A methionine, its long sulfur-bearing side chain set directly beside a glutamate on a helix, is the most distinctive residue of this site. It belongs to a thioesterase domain-containing protein from Dothideomycetes, and the binder is a nanobody. All structures and binding effects here are computed rather than measured.

Target: MADTSAFQQRMADMKEMFQGLEPEDRIMLILRGIQTLDDRFTAEFFDDTFKFVGVTRPKDGTAVVTFSFPVKKFYTNIMGSLHGGAQATIFDAVTTLALQAVAEPEKGQWLEGGGVSRTLNVTYLRPAPEGERVLLECEVVHAGKRLCLLRGVMKRERDGAIISTCEHNKSVVERGNDWKL

Starting nanobody, numbered sequentially along the chain: EVQLLESGGGLVQAGDSLRLSCAASGRTRRLLSMGWFRQAPGKEREFVAAILLPIDATYYADSVKGRFTISRDNAKNTVYLQMNSLKPEDTAIYYCAADTDLFSVGRFRRNGGGYWGQGTQVTVSS

A model of the two together, with the target as the first chain:
């Protein structure tokens, strides 16, 4: 059984930290925190070459958060192109981070760990060879009280051609429920 | 491991300015927050100022707002506390603190971090 009081305290500390910060600052702070974790499966994906680019808000309640990264050899397949599993891993983590662009710290909604994934659907359209720079656009399509829909698009930075797309559905974590956590 | 070394303390007159420095060494890439605490004789240690390094967000205790400024250099390994309009009440040992844990940064202003310097004395005479 997980120690829920330690988890709850970490979430309360994050909520306090994020109050008063602009969404862009929250995104950069969380990204940097992820980048300092060198004992995780994802450590090679989120090194210093993975950059936050900016946030745009085409409509109220929506946001597009953009990142840029080079395709490093470590996460290519044997043909020398960005591995499909690496793309899925990056989409999973980084579209979740985009929720910070619409989160409301005072209510704690979506700040408390970004919920859990229900589906992660990736469509692979073009290869991205080692050395290619990728622009990753993460869209918050809808963020409700219990459910959200996120979309991601990886594009070749040099010409905008689409490498892959992602649809990512998430739900809130109910307190005290350790089902598959 | 991160090591913190404060400098710049001393004896000054009320109304004077003083600049403290805190140099971090070791595994500094992981630093997320740095800041200053102070402890006057017979009192508990109190928060003075903090900076969240990735975004340069700054925070100040009410007693020092408008008089003290926390900043850092471009190397991101040294943090400064510019203390203007000093008062006898500012007399204390000033400690640099730092933290590498994203989830504990929110409580940094209350508790500091996992890393502390040895302190530097600031004395403000009337």
């Amino acid at each position: 059984m997980a120690d829920t009081s330690a988890f709850q305290q970490r979430m309360a500390d994050m909520k306090e930290m994020f109050q008063g910060l602009e969404p862009e600052d929250r995104i950069m702070l969380i990204l940097r925190g992820i980048q300092t974790l060198d004992d995780r499966f994802t450590a090679e994906f989120f090194d210093d070459t993975f950059k936050f680019v900016g946030v745009t808000r085409p409509k109220d309640g929506t946001a597009v958060v953009t990142f840029s990264f080079p395709v490093k050899k470590f996460y290519t397949n044997i043909m020398g192109s960005l591995h499909g599993g690496a793309q899925a891993t990056i989409f999973d983590a980084v579209t979740t981070l985009a929720l910070q662009a619409v989160a409301e710290p005072e209510k704690g909604q979506w700040l408390e760990g970004g919920g859990v994934s229900r589906t992660l659907n990736v469509t692979y359209l073009r290869p991205a060879p080692e050395g290619e720079r990728v622009l990753l656009e993460c869209e918050v399509v809808h963020a409700g009280k219990r459910l959200c829909l996120l979309r991601g698009v990886m594009k070749r930075e040099r010409d905008g051609a689409i490498i892959s797309t992602c649809e990512h559905n998430k739900s809130v974590v109910e307190r005290g429920n350790d089902w598959k956590l | 491991e991160v090591q913190l070394l404060e400098s710049g303390g001393g004896l000054v007159q009320a109304g004077d300015s003083l600049r403290l420095s805190c140099a971090a060494s070791g595994r500094t890439r992981r630093l997320l927050s740095m800041g200053w605490f102070r402890q006057a004789p017979g009192k508990e240690r109190e928060f003075v100022a903090a900076i969240l390094l990735p975004i340069d967000a700054t925070y100040y205790a009410d007693s020092v707002k408008g008089r003290f400024t926390i900043s850092r250099d471009n190397a991101k390994n040294t943090v400064y506390l510019q203390m203007n309009s000093l008062k006898p009440e500012d007399t204390a040992i000033y400690y640099c603190a730092a933290d590498t844990d994203l989830f504990s940064v929110g409580r940094f202003r209350r508790n500091g971090g996992g890393y502390w310097g040895q302190g530097t004395q600031v004395t403000v005479s009337s």

That methionine is the target's M17, and it touches the nanobody's V105 in CDR3. From the same loop, R107 and R110 pair with the target's D13. CDR2 lies against the target's L21, D25, M28 and L29, while R29 of CDR1 forms a salt bridge with the target's D48. All mutations are in the nanobody.

The first variant combines I55T in CDR2 with F103Y and R107F in CDR3. It is predicted to bind far worse than the start. No reliable pose emerges, so we reason from the old contacts: two hydroxyls enter largely nonpolar surroundings, and phenylalanine cannot keep the salt bridge to the target's D13.

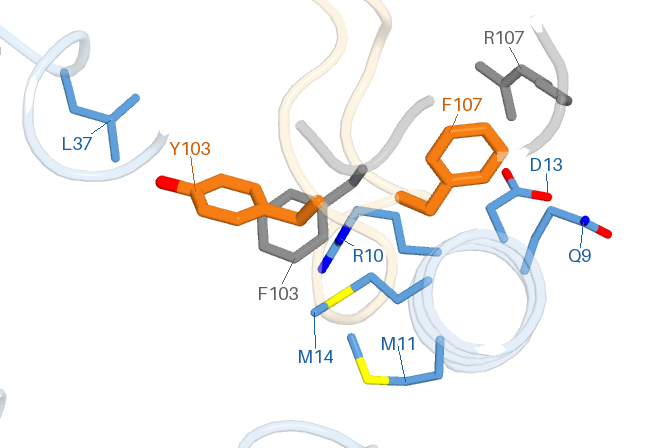
F103Y and R107F on the earlier pose near the target's R10, D13 and M14, with old side chains gray, new ones orange and target residues blue. The close-ups each come from a single predicted structure, whose polar contacts are dashed; the text counts only contacts that most of the models share.

With I55V and A57K in CDR2 and L102I in CDR3, predicted affinity increases. The shorter V55 keeps the target's D25 and M28 but releases L21, which K57 now lies against, probably using its hydrocarbon stem. I102 keeps the target's L29 and G33, while the nanobody's F103 leaves the target's M11 and M14. No single mutation can take the credit, and all three are carried forward.

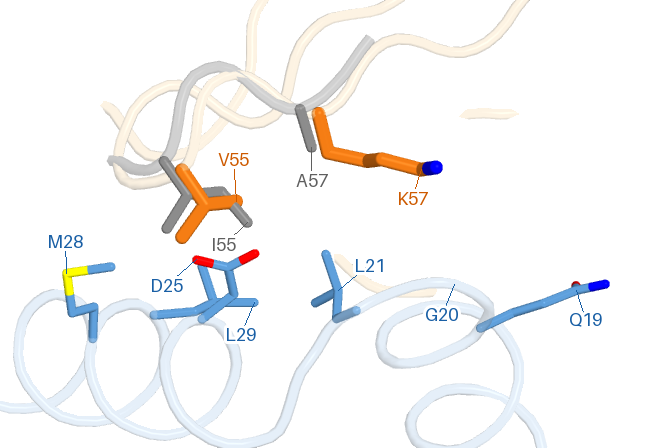
I55V and A57K beside the target's L21, D25 and M28.

Next come F103L, G106V and N111G, all in CDR3. This variant is superior by the score and becomes the best design so far. Where F103 rested on the target's L37, L103 fits against R10, D13, M14 and M17. V106 covers the target's D13, E16 and M17, which glycine only grazed, so closer packing along this helix is a plausible cause. Position 111 makes no lasting contact either way. The nanobody's D101 also gains a salt bridge to the target's R10, while I102 loses G33.

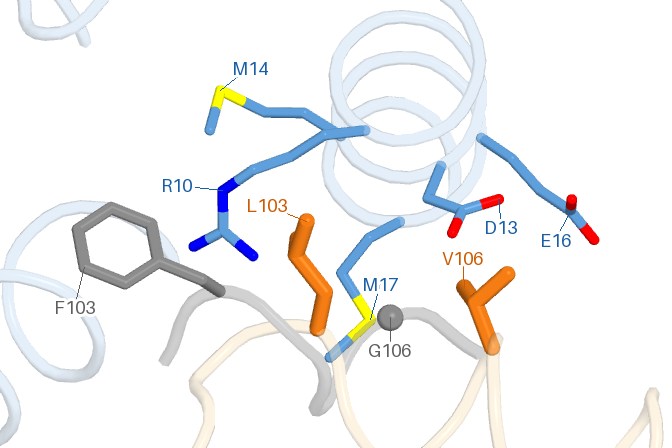
F103L and G106V with the target's R10, D13, M14, E16 and M17, the old binder laid onto the new pose.

V55F, L103D and V106I together decrease predicted affinity sharply, and the complex cannot be modelled with confidence. Aspartate would put a negative charge beside the target's D13, where leucine offered nonpolar surface. The two larger side chains may also crowd their sites.

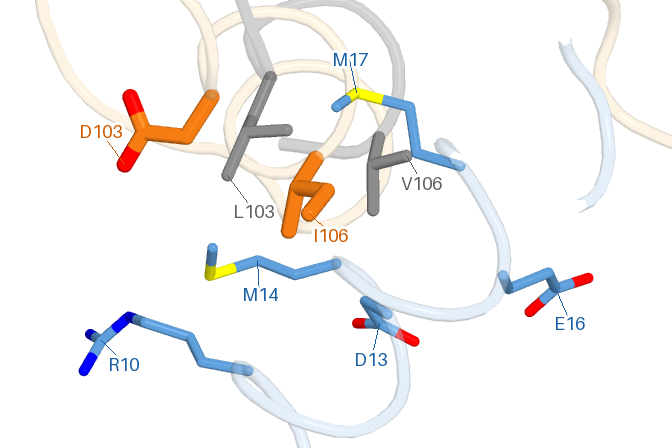
V106I and L103D near the target's D13, M14 and M17.

The variant with R30H, V55H and R110H is far inferior by the score. H30 and H55 gain hydrogen bonds, to the backbone of the target's T36 and to D25 respectively. However, the salt bridges from R30 to the target's D38 and from R110 to D13 vanish, as does position 55's contact with M28. Histidine, short and mostly neutral, seems a poor substitute for arginine opposite an acid.

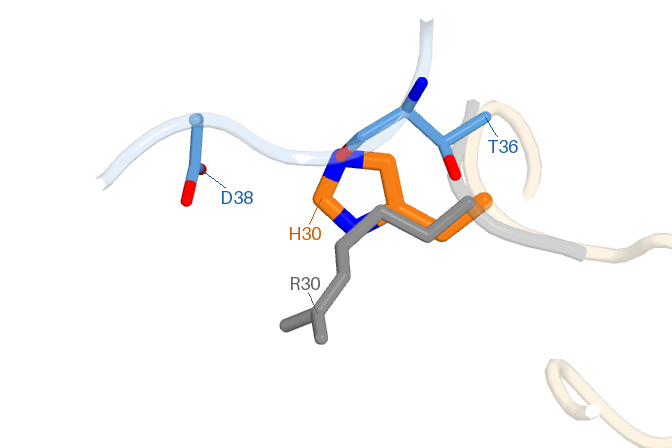
R30H beside the target's T36 and D38.

Combining L52W in CDR2 with L103I and R110H gives much worse predicted binding and no dependable pose. In the best design so far, L52 spans the target's M17, L21 and L29, a patch where tryptophan may be too bulky. Isoleucine also branches closer to the backbone than leucine, and R110's positive charge is again lost.

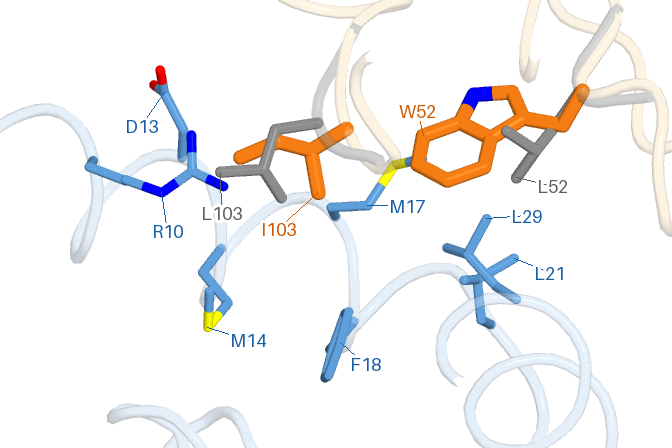
L52W and L103I on the earlier pose near the target's M14, M17, L21 and L29.

R30S is tried with the reversions V55I and I102L, and predicted affinity decreases. Serine loses the salt bridge to the target's D38 and hardly reaches T36. L102 stays on the target's L29 and I55 regains L21, but the nanobody's L52 loses its hold on M17, L21 and L29. The larger residue at 55 may compete with its neighbor.

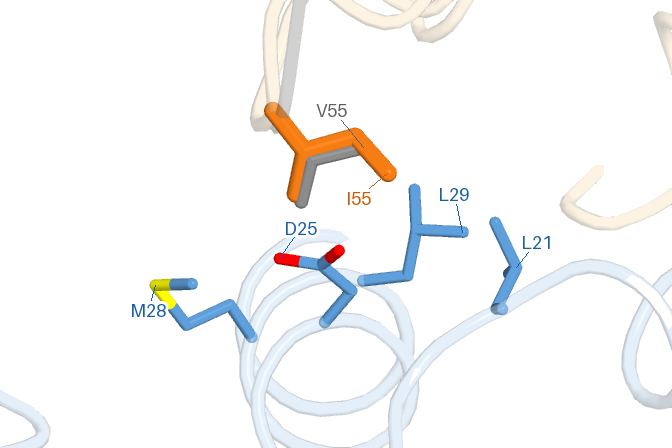
V55I among the target's L21, D25, M28 and L29.

A variant carrying R30I, L52I and V106H is predicted to bind far worse. H106 keeps valine's partners and adds a hydrogen bond to the target's E16. Yet I30 cannot pair with the target's D38, I52 retains only L29, and the nanobody's V105 slips off M17. The new bond apparently does not repay these losses.

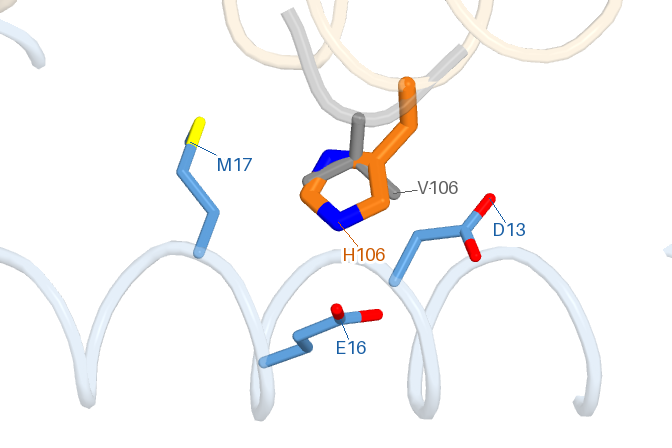
V106H against the target's D13, E16 and M17.

Predicted affinity decreases steeply with L32S in CDR1, L52M and D101Q. S32 gives up leucine's packing on the target's R32, M52 misses L21, and neutral Q101 loses the salt bridge to R10. The interface shifts too: the nanobody's R107 pairs with the target's D13, and I102 meets M17 as V105 leaves it. These gains seem insufficient.

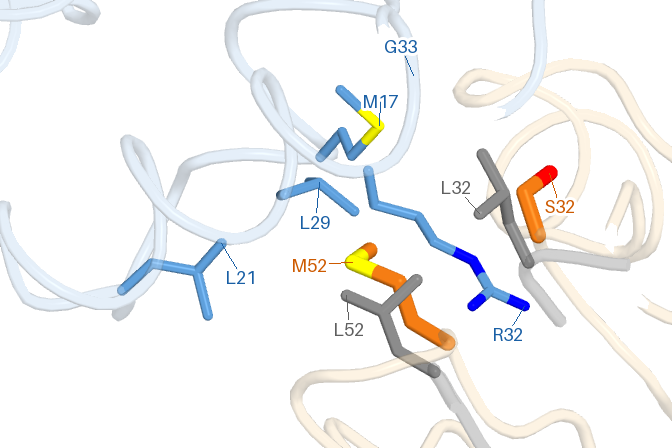
L52M and L32S near the target's M17, L21, L29 and R32.

By the score, the variant with P54R in CDR2, I102Y and V106L is markedly inferior. Y102 adds packing on the target's F18 and a hydrogen bond to E112. However, the target's L29 loses contact with positions 52 and 54, and L106 keeps only M17. R54 also sits against the target's R32, where like charges may repel.

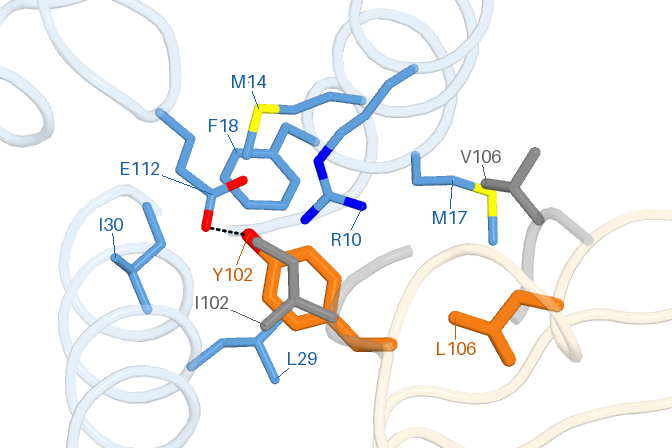
I102Y and V106L near the target's M17, F18, L29 and E112.

R29K, R30I and R109A yield a variant that is predicted to bind worse. Lysine preserves the salt bridge to the target's D48 but drops the hydrogen bond to the Q35 backbone. I30 and A109 lose salt bridges to the target's D38 and E16 respectively, which suggests that charge pairing matters at both ends of the site.

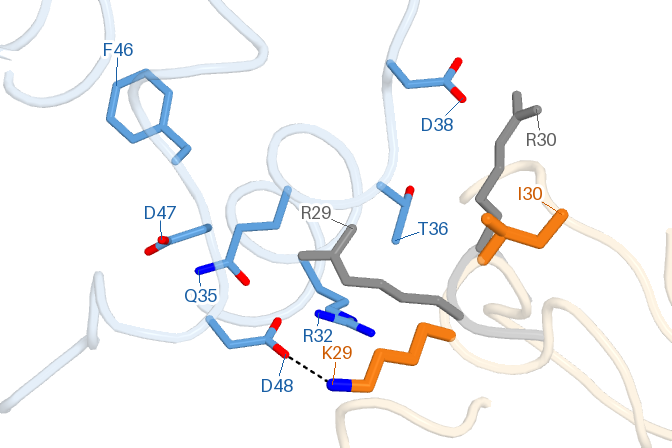
R29K and R30I near the target's Q35, T36, D38 and D48.

When L52V, Y59R in CDR2 and V106R are combined, predicted affinity decreases greatly, with no trustworthy pose. Valine may be too short to span L52's patch, and arginine too long for V106's place, despite the acids nearby. Y59 only brushed the target's M17 and L21, so its role is unclear.

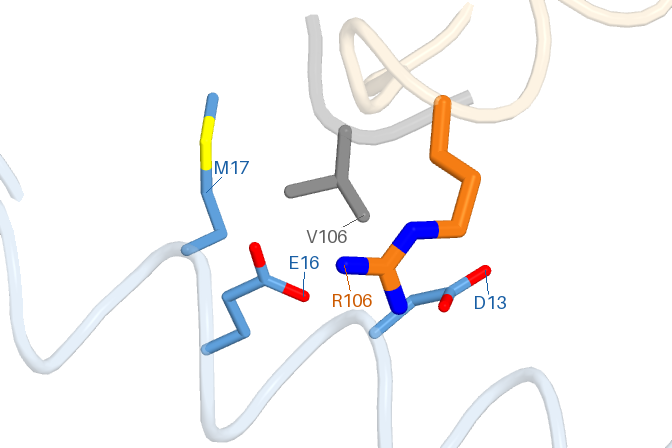
V106R on the earlier pose beside the target's D13, E16 and M17.

L52V joined by V106T and R110S is also far inferior by the score, and its pose is uncertain. Threonine resembles valine in shape but would bring a hydroxyl toward the target's M17, while serine cannot replace the salt bridge to D13.

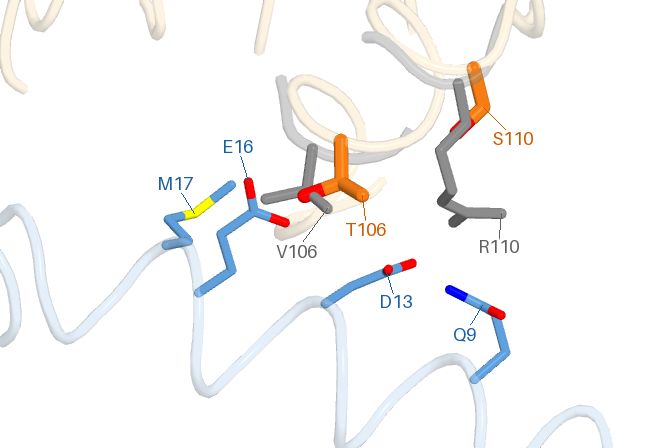
V106T and R110S near the target's D13, E16 and M17.

The set L52I, I102T and V106T is predicted to bind much worse. I52 now just skims the target's L29, T102 exchanges L29 for a faint touch on M17, and T106 has no stable contact. The nanobody's V105 loses M17 as well, so the nonpolar center appears to loosen as a whole.

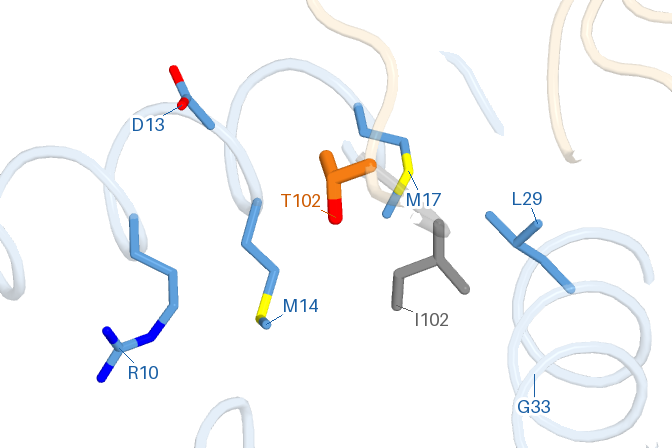
I102T near the target's M14, M17 and L29.

With V105I alone, in CDR3, predicted affinity increases, and the mutation is kept. Both side chains rest on the target's M17. The added carbon may cover the methionine more fully, although the unchanged contacts do not establish why.

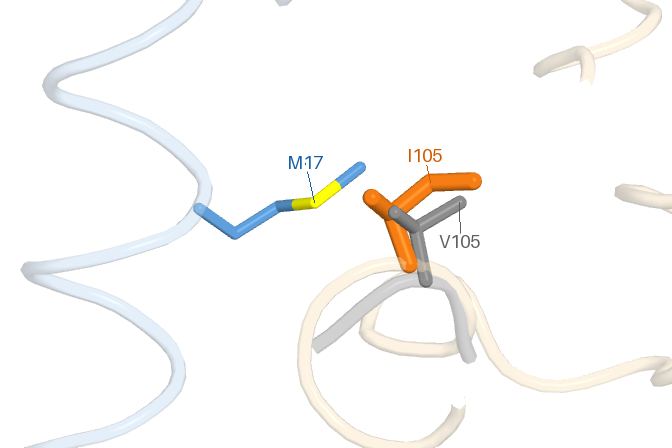
V105I against the target's M17.

This is the best design overall, carrying I55V, A57K, L102I, F103L, V105I, G106V and N111G. Its interface is modelled with confidence, and it is predicted to bind far better than the start.

Final nanobody: EVQLLESGGGLVQAGDSLRLSCAASGRTRRLLSMGWFRQAPGKEREFVAAILLPVDKTYYADSVKGRFTISRDNAKNTVYLQMNSLKPEDTAIYYCAADTDILSIVRFRRGGGGYWGQGTQVTVSS

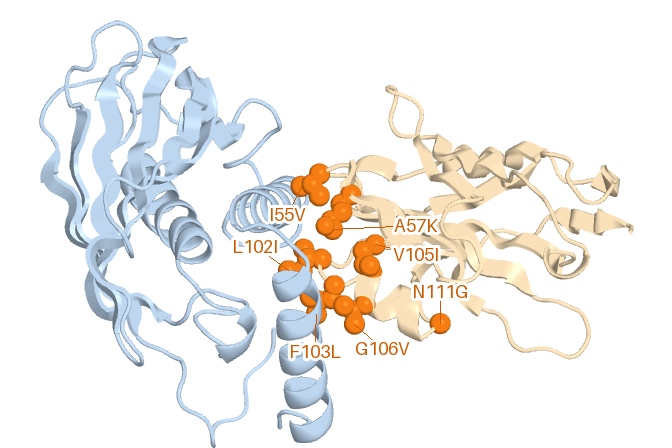
The final complex, with the target pale blue, the nanobody pale orange and side chains that differ from the start as orange spheres.

For this target, the predictions favor medium-sized aliphatic side chains around M17, M14, L21 and L29. The nanobody supplies leucine at 52 and 103, isoleucine at 102 and 105, and valine at 106. Nearby, its P54 rests on the target's L29 and R32, L32 on R32, V55 on D25 and M28, and K57 on L21. Around this center, the predictions favor complementary charges: the nanobody's R29, R30, R110 and D101 pair with the target's D48, D38, D13 and R10 respectively.

They disfavor polar or bulky replacements in the center and trading salt bridges for hydrogen bonds. Shape seems to matter too, since every variant that replaces L52 or V106 is predicted to bind far worse, even with similar side chains. Only V105I is tested alone, so the other preferences are inferences from mutations made in groups.